Interviewer: The target is large ribosomal subunit protein uL22 from Xylella fastidiosa: MEATAILRGARISPQKARLVAAQVRGLSAESAVNILRFSSKKAACLIKKVVESAIANAENNHGSNIDALKINTIIVDEGRMLKRFMARAKGRSSRIVKRSSHITVVVGPAK

The starting binder is a nanobody: QVQLQESGGGLVQPGGSLRLSCAASGFTISNHVVSWVRQAPGEGREWVSSINVSRGNTFYDDSVKGRFTIARDNVKNTLYLLMDSLKSDDTAVYYCGTAVRRRSTGRYEPVWGQGTQVTVSS

Predicted structure:
């Protein structure tokens, strides 16, 4: 039985997040956590949290054996574009576009 | 009881090579993911490489890809990091580590070695 976790609106570009996601896609949960735990990349920290949440969901909701879990799916979608107005500036032309990501992790037993 | 010990560090000139060893005792590496990390003075630990020993899958940080090779010797219960084309930026204490699942909690806890110094200077 698969378990899912989603981090919506993560403050990381989809491109950076996808690079790290590719490193752990299809690995055992143990391999993924080890790689992400030791990485200093911001995207790795964010993805590690989502993987940890998915593992916790599998254990809590299905009683899954954590040693048998693999990263079956990891998807990075582009989130909403966050528009910031720098209203404190005298000019009102300051518009900053911030990209965000939705990170979805699905863990489950080996297929 | 679960222990890791690194060795093989030393002083080397830029462009040189070293082979680091990570000897495991108290467990069999063949069922684990083992990682190399490094820590330069004044910095945090930086991931270098990992191997899923049972599957043989290897993973490298982009900064070392093509220069470093992680290898295993299951008979000696030992992991190696083969480092070629060393640069001054590779100067650090190198650690091997693994997460070992504790039966009592079901959680993976990190185990580290003491580290081995690698110095790359002209």
């Amino acid at each position: 039985m698969e378990a899912t976790a989603i981090l919506r609106g993560a403050r990381i570009s989809p491109q950076k997040a996808r690079l790290v996601a590719a490193q752990v896609r299809g690995l055992s949960a143990e391999s993924a956590v080890n790689i992400l735990r030791f990485s200093s990349k911001k995207a790795a920290c964010l993805i590690k949290k989502v993987v940890e949440s998915a593992i916790a969901n599998a254990e809590n909701n299905h009683g899954s054996n954590i040693d048998a879990l693999k990263i079956n799916t990891i998807i990075v979608d582009e989130g909403r574009m966050l528009k910031r107005f720098m209203a404190r500036a005298k000019g009102r032309s300051s518009r900053i576009v911030k990209r965000s990501s939705h990170i979805t992790v699905v863990v489950g037993p080996a297929k | 009881q679960v222990q890791l010990q690194e060795s093989g560090g030393g002083l080397v000139q830029p462009g040189g090579s070293l082979r680091l060893s990570c000897a495991a005792s108290g467990f069999t590496i063949s069922n684990h993911v083992v990682s190399w990390v490094r820590q330069a003075p004044g910095e945090g630990r930086e991931w270098v490489s990992s191997i899923n020993v049972s599957r043989g899958n290897t993973f490298y940080d982009d900064s070392v890809k093509g220069r470093f090779t992680i290898a295993r010797d299951n008979v000696k219960n030992t992991l190696y990091l083969l480092m070629d084309s060393l640069k001054s930026d590779d100067t650090a204490v190198y650690y091997c580590g693994t997460a070992v699942r504790r039966r009592s909690t079901g959680r993976y806890e990190p185990v580290w070695g003491q580290g081995t110094q690698v110095t790359v200077s002209s």

Numbering each chain sequentially, with no antibody scheme, where do the two meet?

Designer: On a mostly helical surface of the target. Binder S35, V37, W47 and W112 surround target F38, and binder P110 lies against target R37. Binder V33 covers target E30, S31 and N34, while binder F59 rests on target L27 and I35. Hydrogen bonds link binder N52 to target S31, and the backbone of binder A99 to target N34. All the structures and binding outcomes here are computed predictions, not measurements.

Interviewer: Each step is compared with the best design so far. What does G97L do to the starting design?

Designer: Predicted affinity decreases sharply. Binder G97, at the base of CDR3, only grazes target F38, and with leucine there is no reliable model of the complex. My inference is that this spot has no room for a side chain, so glycine stays.

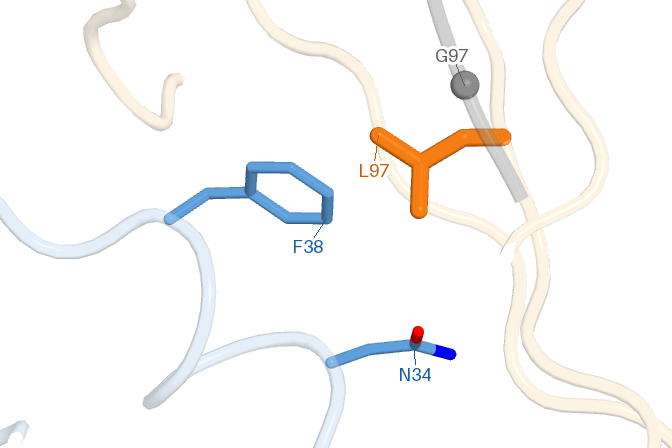
G97L is shown near target N34 and F38, with the old residue in gray, the new one in orange and the target's residues in blue. These views use one predicted model apiece and draw its polar contacts as dashes; the text goes by what most predictions agree on, which may be fewer bonds.

Interviewer: What about V33I, in CDR1?

Designer: It scores far below the start. The binder's valine fits against target E30, S31 and N34, whereas the isoleucine variant cannot be placed with confidence. Isoleucine adds just one carbon, but it may be hard to accommodate on a stiff, branched side chain pressed against a helix.

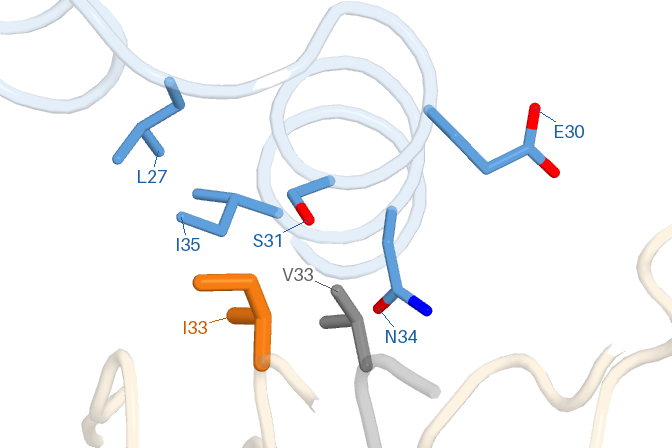
V33I is shown with target L27, E30, S31, N34 and I35.

Interviewer: And its neighbor, H32A?

Designer: Predicted affinity increases greatly, making this the best design so far. Histidine and alanine both merely brush target E30, so the contacts don't explain the gain. The smaller residue might let CDR1 settle more comfortably.

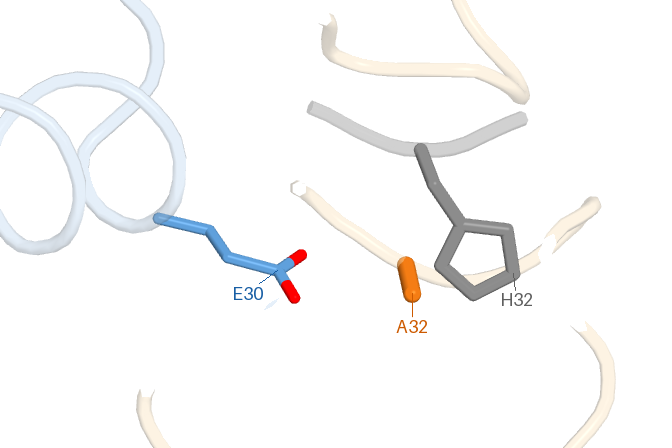
H32A is shown beside target E30.

Interviewer: With A32 carried forward, how does S54R fare?

Designer: It scores above the best design so far and is kept. Binder S54, in CDR2, has no lasting contact with the target, but arginine forms a salt bridge with target E30. A long, positive side chain plausibly reaches an acidic surface that serine cannot.

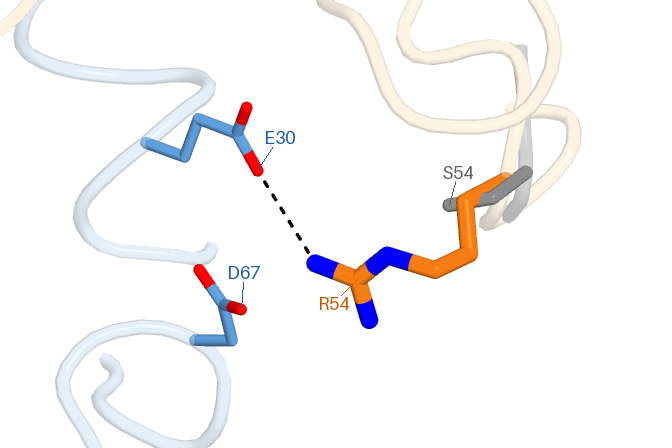
S54R is shown with target E30 and D67.

Interviewer: What happens with P110D, in CDR3?

Designer: That substitution is expected to hurt badly. Binder P110 now lies against both target R37 and F38, and aspartate leaves no dependable pose. An acid might seem a good partner for that arginine, but proline's nonpolar ring and its restraint on the loop probably matter more.

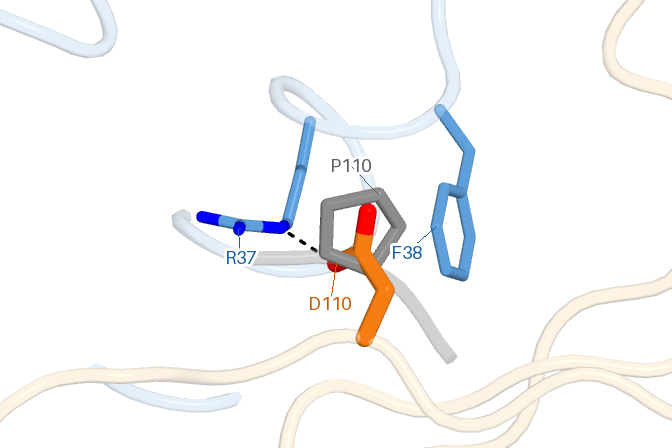
P110D is shown next to target R37 and F38.

Interviewer: Back in CDR2, what does N52D do?

Designer: Predicted affinity increases, and D52 is carried forward. Asparagine and aspartate both hydrogen-bond to target S28 and S31, so the visible changes are nearby. Binder R54 gains packing and a salt bridge with target D67, and binder R55 gains a salt bridge with target E30. The new negative charge may help orient those arginines.

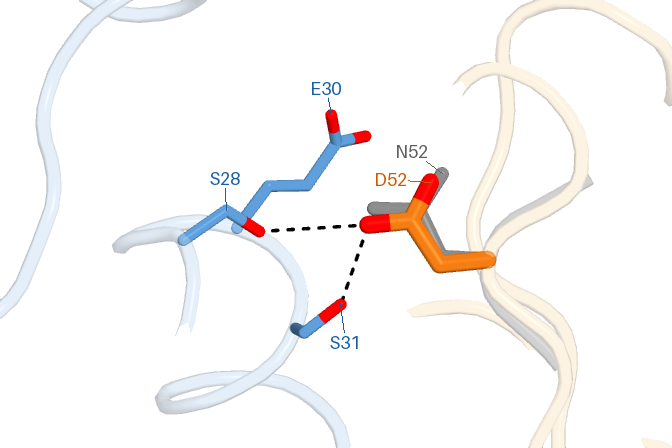
N52D is shown with target S28, E30 and S31.

Interviewer: The best design so far carries H32A+S54R+N52D. What if G97S is added?

Designer: The variant scores far below it. Serine packs against target F38, which glycine hardly reaches, and binder R55 gains a hydrogen bond to target S28. However, binder W47 loses target I35, and binder A99 loses its packing and backbone hydrogen bond with target N34. Even a small side chain here seems to unseat the central contacts.

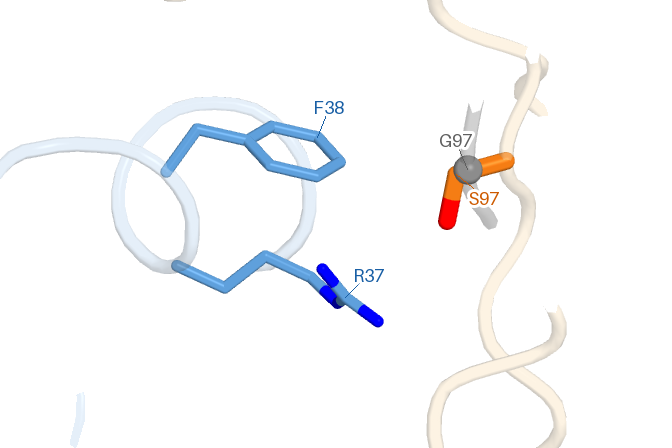
G97S is shown near target R37 and F38.

Interviewer: How does V33R compare?

Designer: Predicted affinity decreases. Arginine keeps valine's partners, adding a salt bridge to target E30 and a backbone hydrogen bond to target N34. Binder S35 and Y108 gain contacts too. But binder R55 loses its bridge to target E30, and binder R54 and F59 lose packing on target D67 and S31, respectively. The new arginine may compete for an acid that CDR2 already uses.

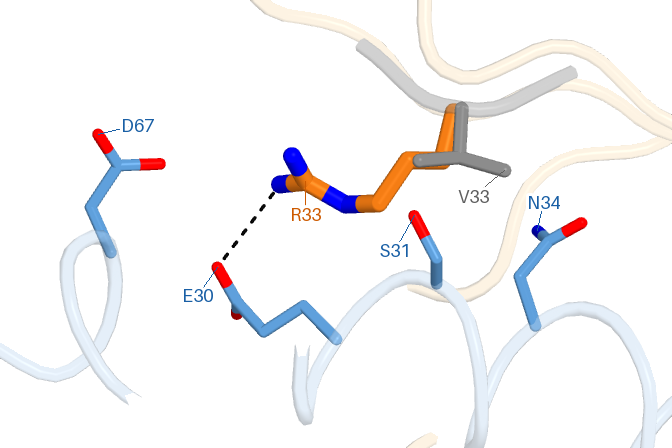
V33R is shown with target E30, S31, N34 and D67.

Interviewer: What comes of Y108Q, in CDR3?

Designer: A large decrease in predicted affinity. The tyrosine rests on target V33, E52 and I55, with backbone hydrogen bonds to target K48 and E52. Glutamine trades all that for a hydrogen bond to target R37. Binder A99 also lets go of target N34, and binder R54 stops packing against target D67, suggesting that the aromatic ring helps seat the whole binder.

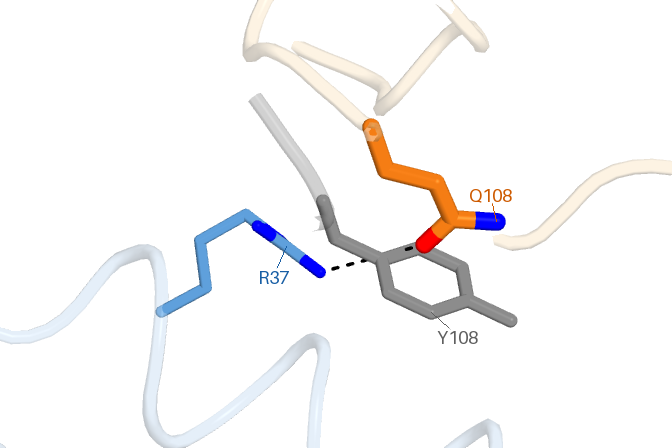
Y108Q is shown with target R37, with the old binder laid onto the new pose.

Interviewer: And R55Y, in CDR2?

Designer: It is expected to hurt. Binder R55 lies against target S28, pairs with target E30 and hydrogen-bonds to the backbone of target D67. Tyrosine only skims target S28 and D67, and binder R54 loses its salt bridge as well. This acidic patch appears to prefer positive charge to an aromatic ring.

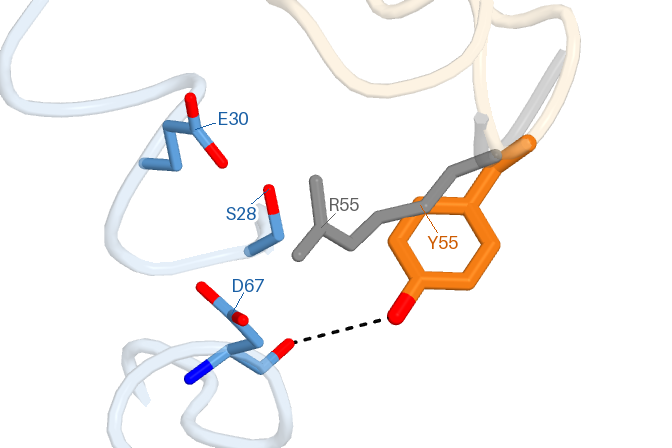
R55Y is shown with target S28, E30 and D67.

Interviewer: What does reversing a CDR3 charge with R103D do?

Designer: Predicted affinity is essentially unchanged, and R103 stays. The arginine forms a salt bridge with target E59, while aspartate finds no regular partner. That bridge seems to contribute little, as is common for ion pairs exposed to water.

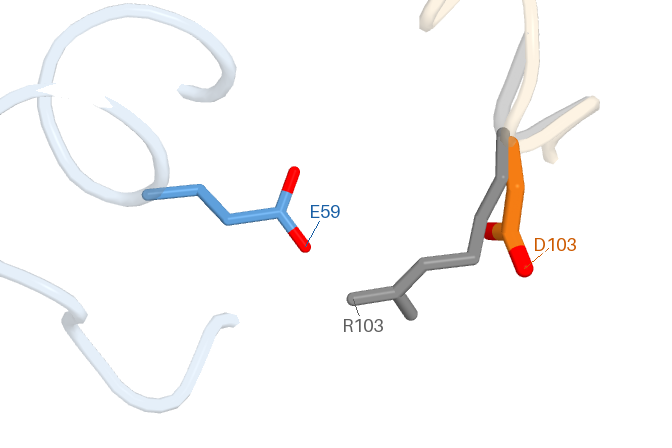
R103D is shown near target E59.

Interviewer: How about S35I, in CDR1?

Designer: It scores far below the best design so far. The small serine sits against target F38, and isoleucine yields no trustworthy pose. A hydrophobic residue normally suits phenylalanine, but here it probably takes up space that the target's ring needs.

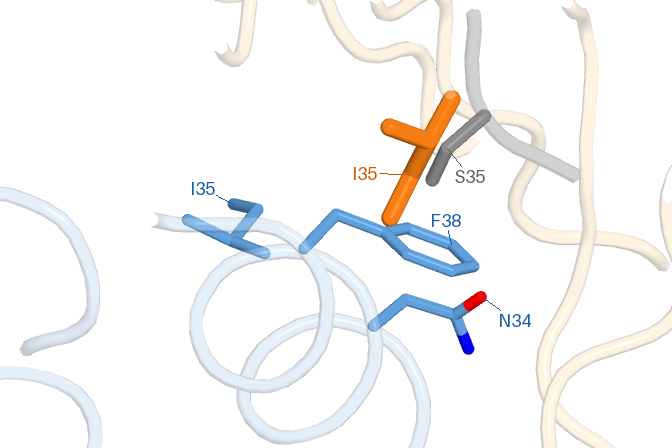
S35I is shown with target N34, I35 and F38.

Interviewer: What is the outcome for P110L?

Designer: Predicted affinity decreases steeply. Proline's contacts with target R37 and F38 give way to an uncertain placement of the binder. Since leucine and aspartate both fare poorly, being nonpolar is apparently not enough, and the position likely depends on proline's compact shape or rigid backbone.

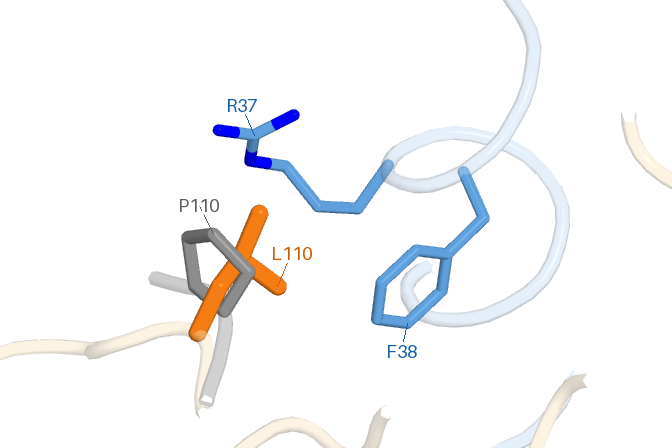
P110L is shown by target R37 and F38, with the variant laid onto the earlier design's pose.

Interviewer: And S35W?

Designer: It is expected to hurt severely. Where serine nestles against target F38, tryptophan gives no convincing arrangement of the complex. Aromatic rings can stack only if they have room, and together with isoleucine this points to a size limit at binder position 35.

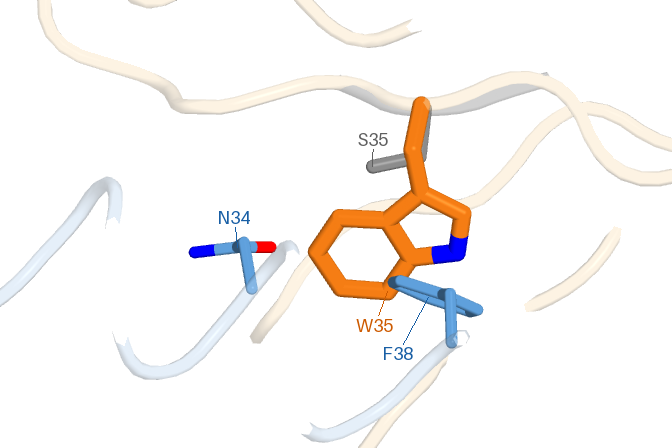
S35W is shown by target N34 and F38, with the variant laid onto the earlier design's pose.

Interviewer: Where does A99R, in CDR3, land?

Designer: It scores far below the best design so far. Alanine touches target N34 and hydrogen-bonds to it through the backbone, while the arginine variant has no reliable pose. A backbone bond requires a close approach, which a long side chain could obstruct.

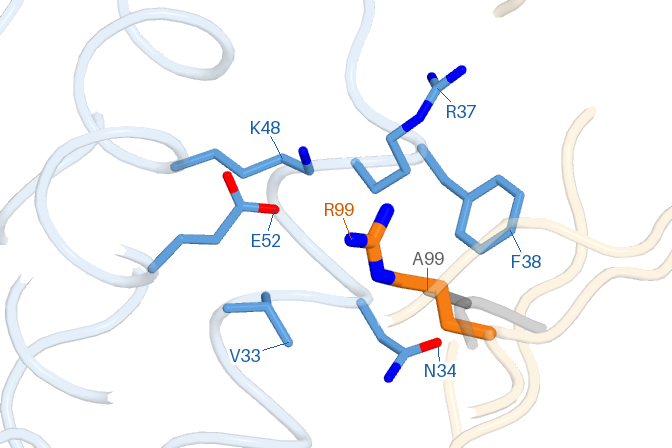
A99R is shown among target V33, N34, R37, F38, K48 and E52, with the variant laid onto the earlier design's pose.

Interviewer: What about E109D, in the same loop?

Designer: It scores about the same, so E109 is retained. Neither acid makes a persistent contact with the target, and shortening the side chain while keeping its charge appears to disturb little.

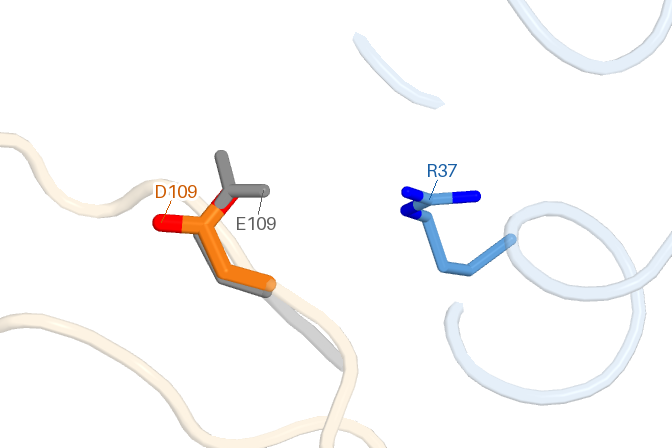
E109D is shown near target R37.

Interviewer: How does the step to Y108R turn out?

Designer: Predicted affinity decreases greatly. Arginine forms salt bridges with target E30 and D67, makes a backbone hydrogen bond to target R37 and touches target I66. Binder S35, W47 and R55 also pick up contacts. Yet tyrosine's hold on target V33, K48, E52 and I55 is gone, binder D52 loses target S28, and binder R54 loses target D67. As with glutamine, the new contacts apparently cannot replace the aromatic anchor.

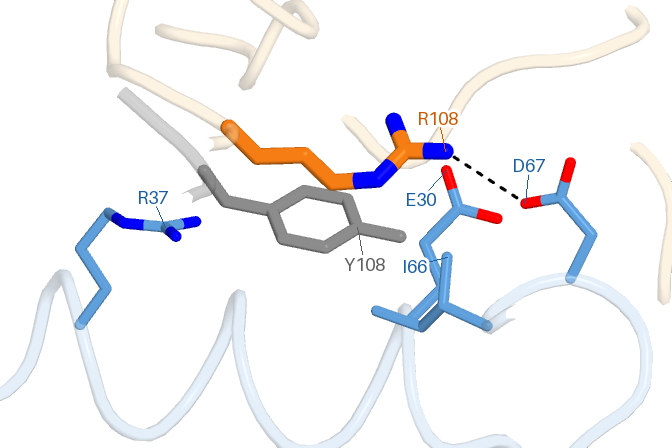
Y108R is shown with target E30, R37, I66 and D67, with the old binder laid onto the new pose.

Interviewer: And R54E, in CDR2?

Designer: That scores below the best design so far. Arginine's packing and salt bridge with target D67 disappear, and glutamate makes no stable contact, plausibly because the two acids repel. Binder E109 gains a salt bridge with target R37, which does not seem to compensate.

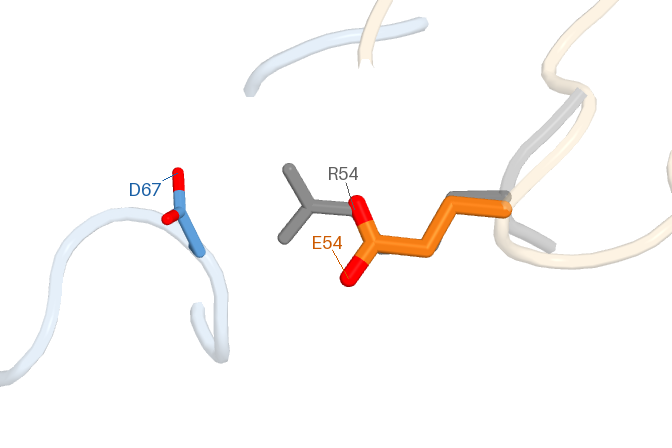
R54E is shown near target D67.

Interviewer: Which design ranks highest overall?

Designer: H32A+S54R+N52D, which scores far above the start and has a confidently predicted interface. Its sequence is: QVQLQESGGGLVQPGGSLRLSCAASGFTISNAVVSWVRQAPGEGREWVSSIDVRRGNTFYDDSVKGRFTIARDNVKNTLYLLMDSLKSDDTAVYYCGTAVRRRSTGRYEPVWGQGTQVTVSS

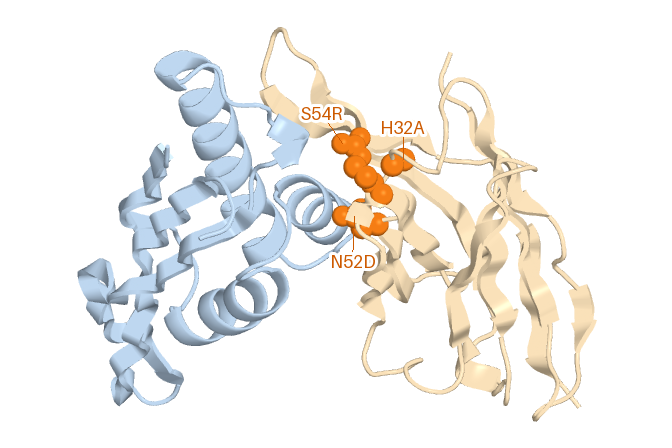
The whole final complex is shown with the target in pale blue, the binder in pale orange and the side chains of H32A+S54R+N52D as orange spheres.

Interviewer: What does this target want from a binder?

Designer: The predictions favor a close fit around target F38 and N34. Binder V37, W47, P110 and W112 provide nonpolar surfaces for the phenylalanine, while binder S35, G97 and A99 stay small, apparently to leave room. Valine is preferred at binder position 33, and binder F59 extends the packing to target L27 and I35. Alanine is strongly favored over histidine at binder position 32, though the reason is unclear.

Around that center, they favor tyrosine at binder position 108, against target V33, E52 and I55. In CDR2, they favor binder D52 bonding to target S28 and S31, with positive side chains at 54 and 55 facing target D67 and E30. Binder positions 103 and 109 each tolerate aspartate.

The changes expected to hurt are adding bulk to the center, replacing binder P110 or Y108, and removing either CDR2 arginine. Extra salt bridges are no guarantee of higher predicted affinity when they come at the cost of contacts already in place.